Mutations in a minibinder against a cytokinin riboside 5'-monophosphate phosphoribohydrolase

The target was cytokinin riboside 5'-monophosphate phosphoribohydrolase from Mesangiospermae, possibly a single domain of it.

Target sequence: MYSCSDFLNAEAGGYGTLEELLEAITWAQLGIHNKPVGLLNIDGYYNCLLSFIDKAVEEGFIDPAARNIIISAQTSHELLSKLEVCTWTT

Starting binder sequence: DKELVKRAIKEAKKARRFAEFFADLMEEARRKGSMSEDEIEEDIDIFIAYPRVQIRILSRLAKEFDSEELRREVERLKEALEDAKERLFKKQ

All structures and effects reported here were computed predictions, not measurements.

The first mutant combined L25Y and D43N in the binder and was predicted to bind more strongly than the starting design. Neither original residue had a steady contact with the target. Y25 now lay against target K55, and N43 grazed target C48 and F52. Binder F18 also reached target A56, while binder F22 lost touch with target K55 and F61. A larger ring beside the lysine and the removal of a charge near a nonpolar surface could each have helped, but their effects were not separated. Both mutations were carried forward in the running best.

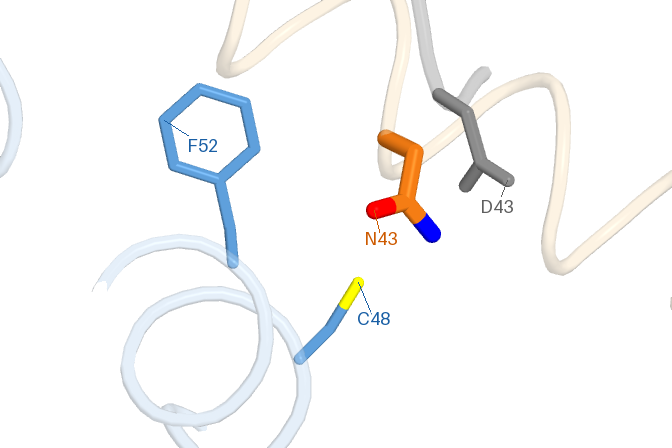
D43N is shown with target C48 and F52, with the old side chain in gray, the new one in orange and target residues in blue. Dashes in these pictures mark polar contacts in a single prediction; the text follows the consensus of the predictions, so the two can differ.

Against the running best, the F47L mutant tied on predicted affinity. Leucine rested on target F52 as phenylalanine had, suggesting that this contact did not need an aromatic ring. Binder F22 gained contacts with target K55, A56 and F61, while binder F18 lost A56. The mutation was not kept.

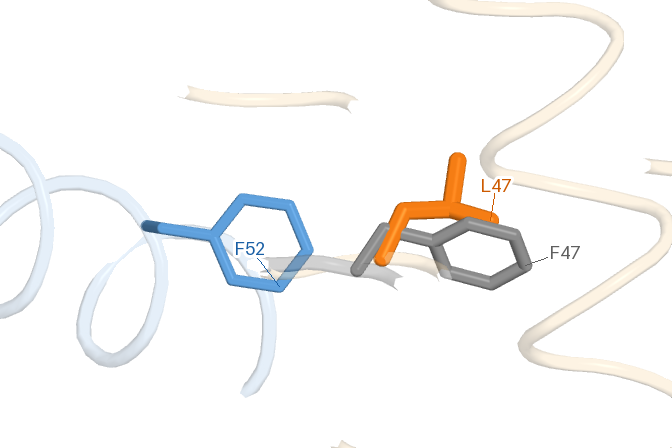
F47L is shown with target F52.

For F18W with F47Y, the predicted binding outlook was likely negative. W18 still met target F52, A56 and F61, and Y47 still met F52, so the contacts did not explain the decline. Both replacements added bulk and a polar group, which may have suited this nonpolar patch poorly. Neither was kept.

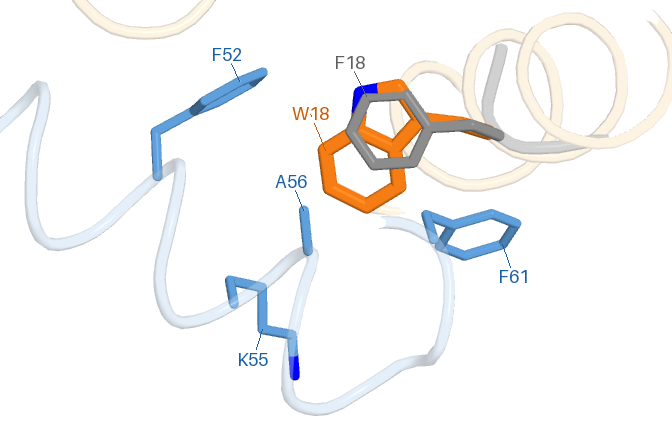
F18W is shown with target F52, K55, A56 and F61.

With A49G and Y50M in the binder, the complex was expected to be less stable. A49 had touched target L18, whereas glycine only brushed target L22. M50 retained the tyrosine's partners, target L22, F52 and I62. Glycine tends to destabilize helices and methionine is more flexible than a ring, so either could have been responsible. The pair was dropped.

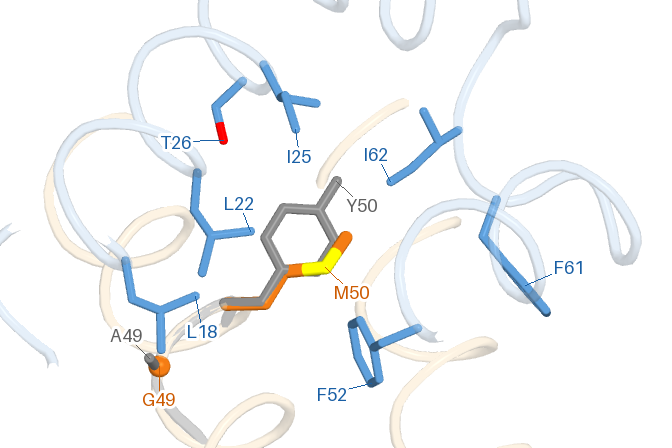
Y50M and A49G are shown with target residues including L18, L22, F52 and I62.

The K14F mutant was predicted to bind far more weakly than the running best and was discarded. K14, in the binder's first helix, had lain against F61 in a target loop, while phenylalanine made only glancing contact with G60 and F61. Lysine can lay its flexible carbon chain on a ring and leave its charge in water, an arrangement that a rigid ring probably could not reproduce here.

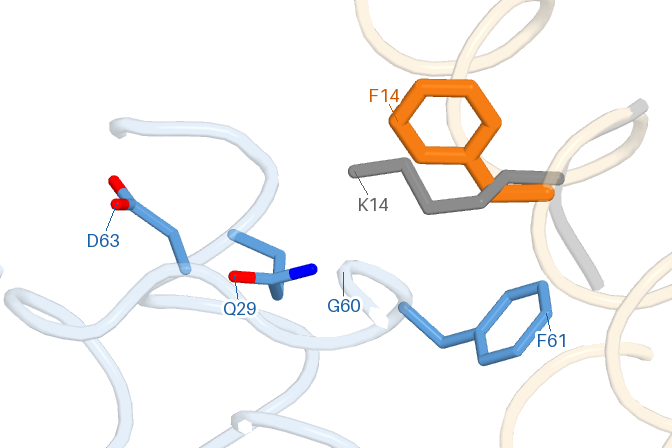
K14F is shown with target Q29, G60, F61 and D63.

Compared with the running best, the E11N mutant lost on predicted affinity. E11 had hydrogen-bonded to target Q29 and nestled against Q29 and L30. The shorter asparagine kept the bond but not the packing, and binder K14 lost contact with target F61. New hydrogen bonds, from binder Y50 to target Q29 and from binder Q54 to target T26, apparently did not compensate. E11 was retained.

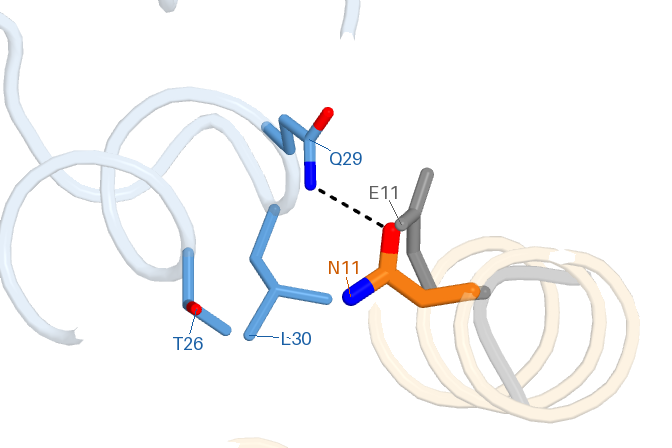
E11N is shown with target T26, Q29 and L30.

The computed binding outlook for F47M was likely neutral. Methionine preserved the contact with target F52, and binder F18 and F22 changed partners just as they had with F47L. Position 47 therefore seemed to accept several nonpolar shapes. The running best was unchanged.

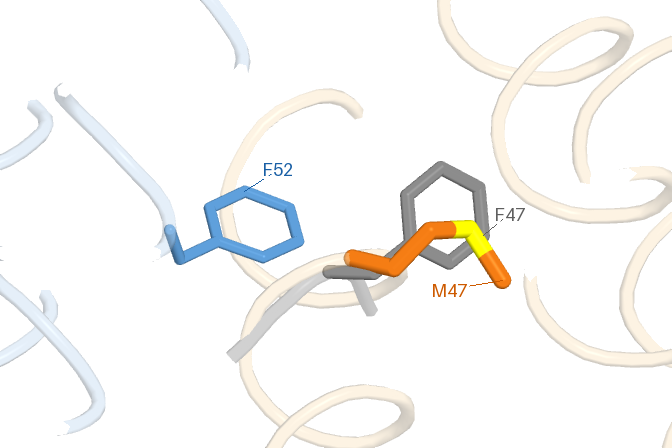
F47M is shown with target F52.

Once the binder acquired F18Y and F21R, the modelled complex was less stable. Y18 kept target F52 and F61 but lost A56, and binder F47 lost target F52. F21 had lain across target E59 and F61, whereas arginine formed a salt bridge with E59 and still touched F61. The new charge pair may have been worth less than the lost nonpolar packing, though neither mutation was tested alone. Both were dropped.

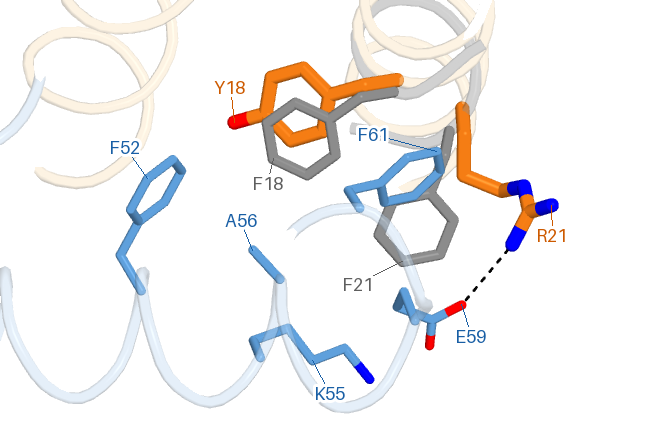
F18Y and F21R are shown with target F52, K55, A56, E59 and F61.

The P51K mutant was predicted to bind more strongly than the running best. Neither proline nor lysine made steady contact with the target. Binder R56 even lost its salt bridge to target E19, and binder L58 lost target L30, so the contacts did not account for the gain. Proline lacks the backbone hydrogen that a helix uses for bonding, and replacing it may have steadied the binder's second helix, which carried much of the interface. P51K joined L25Y and D43N in the running best.

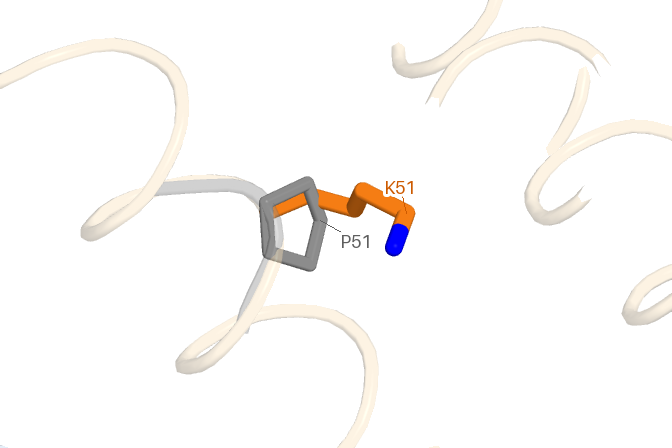
P51K is shown, with no target residue close enough to be drawn.

Against this new running best, the mutant with F21W and Y50F tied on predicted affinity. W21 added target K55 to the existing contacts with E59 and F61. F50 added target I25 to L22, F52 and I62. Touching more residues thus brought no evident benefit, and neither mutation was kept.

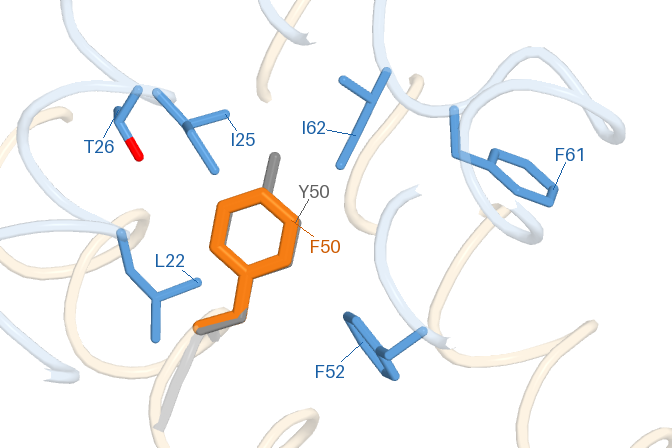
Y50F is shown with target residues including L22, I25, F52 and I62.

For E42A with Y50F, the modelled binding outlook was likely neutral. E42 had touched target C48, whereas alanine touched target C4, and F50 again reached target I25. This second tie involving Y50F suggested that the tyrosine hydroxyl was dispensable among these nonpolar neighbors. The pair was not adopted.

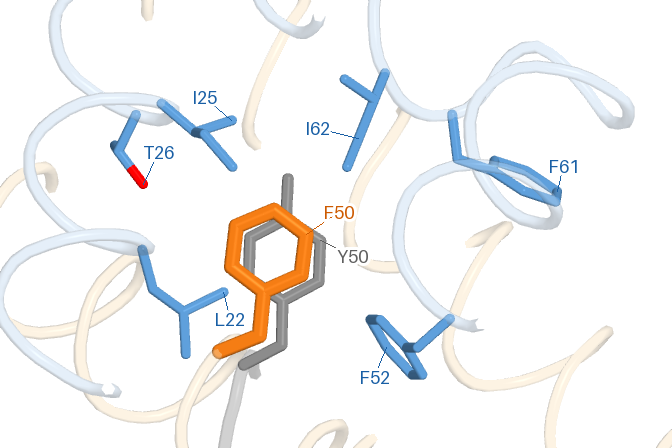
Y50F is shown with target L22, I25, T26, F52, F61 and I62.

With E42D and I46L, the complex was expected to be as stable as before. D42 stayed against target C48, and L46 matched isoleucine in contacting target L18, C48, L49 and F52, although binder A49 lost L18. This hydrophobic patch appeared to accept either isomer. The running best stood.

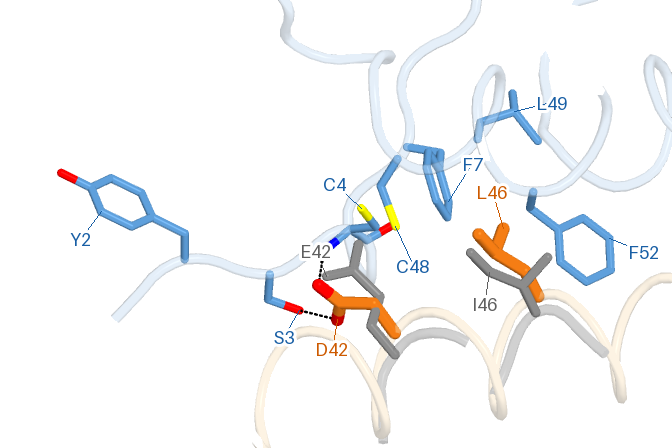
I46L and E42D are shown with target residues including C4, C48, L49 and F52.

The E37K mutant was predicted to bind as strongly as the running best and was not kept. Neither residue at this position in the second helix had a steady target partner, which probably explained why reversing the charge mattered so little.

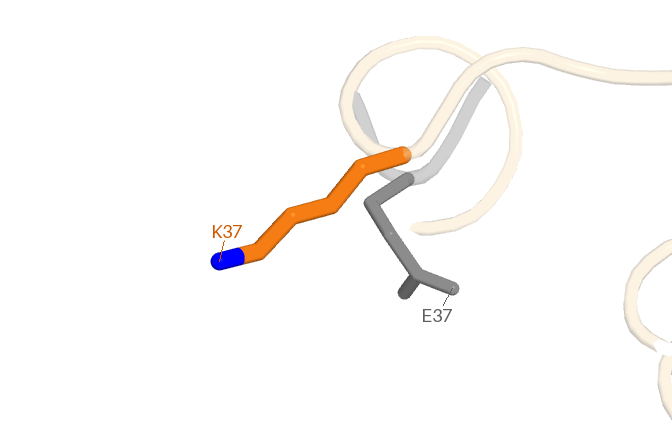
E37K is shown, with no target residue near enough to appear.

Set against the running best, the L4M mutant was level on predicted affinity. Near the start of the first helix, methionine leaned on target I32 as leucine had, exchanging one nonpolar contact for another. L4 was retained.

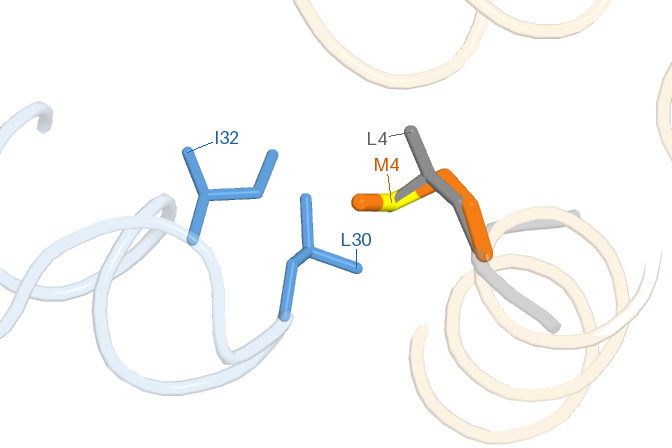
L4M is shown with target L30 and I32.

The predicted binding outlook for R71K was likely neutral. This position lay in the binder's third helix, where neither residue steadily touched the target, and the positive charge was preserved. The mutation was not carried forward.

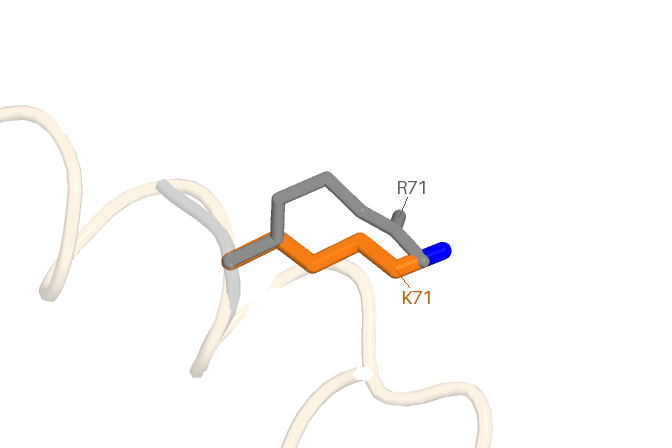
R71K is shown, with no target residue within drawing range.

When the binder carried F21R and Y50W, the complex was predicted to be less stable. R21 made no steady contact, giving up the ring's hold on target E59 and F61. W50 kept target L22, F52 and I62, reached A56 and hydrogen-bonded to T26. Elsewhere, binder Y25 gained target E59 and binder N43 settled against target F52, while binder F18 lost A56. Both mutants containing F21R had now fared worse, which cast suspicion on arginine without excluding crowding by tryptophan. The pair was dropped.

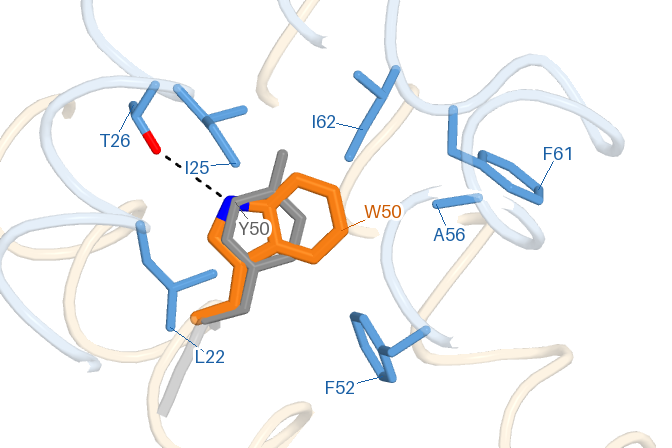
Y50W is shown with target residues including L22, T26, F52, A56 and I62.

The mutant combining D45A and V53I was expected to bind as strongly as the running best. Alanine, like aspartate, only skimmed target Y15. I53 met the same target residues as valine, E19, L22 and E23, while binder A49 lost target L18. The extra carbon at position 53 appeared to fit without reaching anything new. Neither mutation was kept.

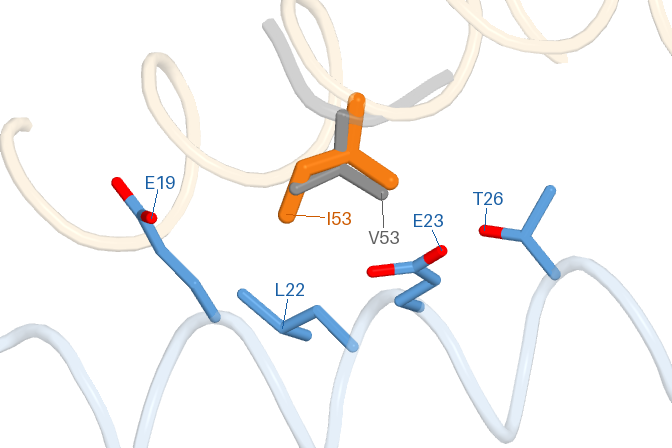
V53I is shown with target E19, L22, E23 and T26.

Relative to the running best, the V53T mutant tied on predicted affinity. Threonine kept target L22 and E23 but lost E19, and binder I46 and A49 both lost target L18. Its valine-like shape may have been enough at a site that was already partly polar. V53 was retained.

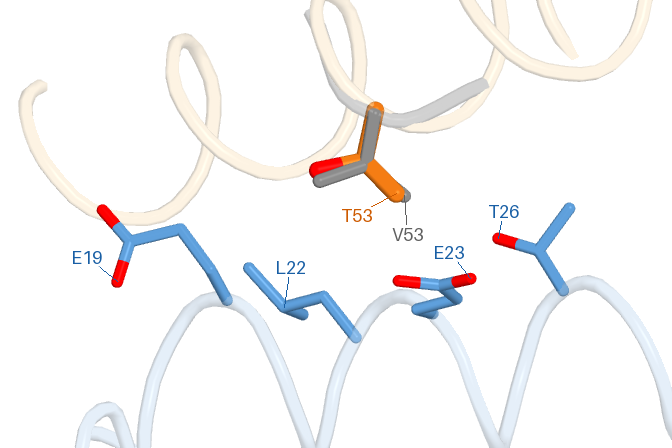
V53T is shown with target E19, L22, E23 and T26.

For L4V with R7H, the computed binding outlook was likely neutral. The shorter valine no longer reached target I32. H7 preserved arginine's packing against target L30 and its hydrogen bond to that residue's backbone, and also bonded to the backbone of target Q29. Either the I32 contact mattered little or the added bond offset its loss. The pair was not adopted.

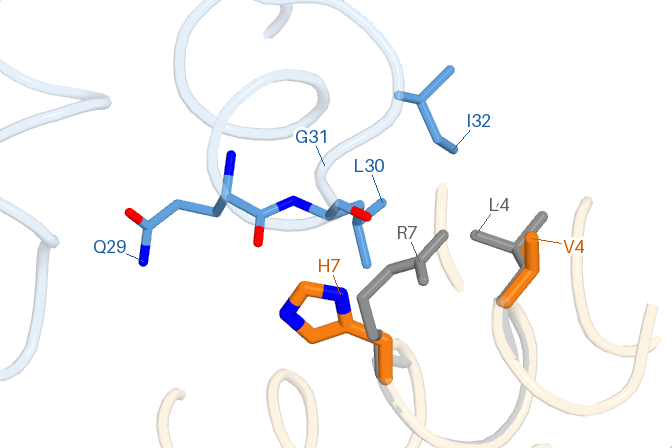
R7H and L4V are shown with target Q29, L30, G31 and I32.

The best design overall carried L25Y, D43N and P51K. It was predicted to bind far more strongly than the starting design, and its interface was modelled with confidence.

Final binder sequence: DKELVKRAIKEAKKARRFAEFFADYMEEARRKGSMSEDEIEENIDIFIAYKRVQIRILSRLAKEFDSEELRREVERLKEALEDAKERLFKKQ

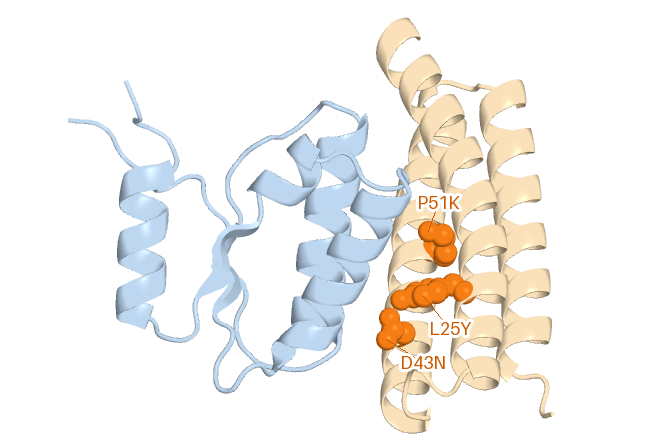
The final complex is shown with the target in pale blue, the binder in pale orange and the side chains that differ from the start as orange spheres.

For this target, the predictions favored nonpolar coverage of the surface around target L18, L22, L49, F52, F61 and I62. Binder F18, F21, F22, I46, F47, A49 and Y50 supplied it, while V53 and I57 extended the interface toward target E23, T26 and W27. Phenylalanine suited position 18, and aromatic rings suited 21 and 50. Position 47 accepted phenylalanine, leucine or methionine, position 46 either isoleucine or leucine, and position 53 valine, isoleucine or threonine.

At the polar margins, the predictions favored long side chains that could both pack and bond. In the final model, binder E11 bonded to target Q29, and binder K14 lay on target F61 while forming a salt bridge with D63. Binder R7 bonded to the backbone of target L30, and binder R56 paired with target E23. Tyrosine at 25 together with asparagine at 43 was also favored, as was lysine in place of the helical proline at 51.

The clearest changes to avoid were phenylalanine at 14 and, less severely, asparagine at 11. The predictions also disfavored mutants with tryptophan or tyrosine at 18, arginine at 21, or glycine at 49 alongside methionine at 50, although these were tested only in pairs. Added contacts or hydrogen bonds did not in themselves ensure better predicted binding.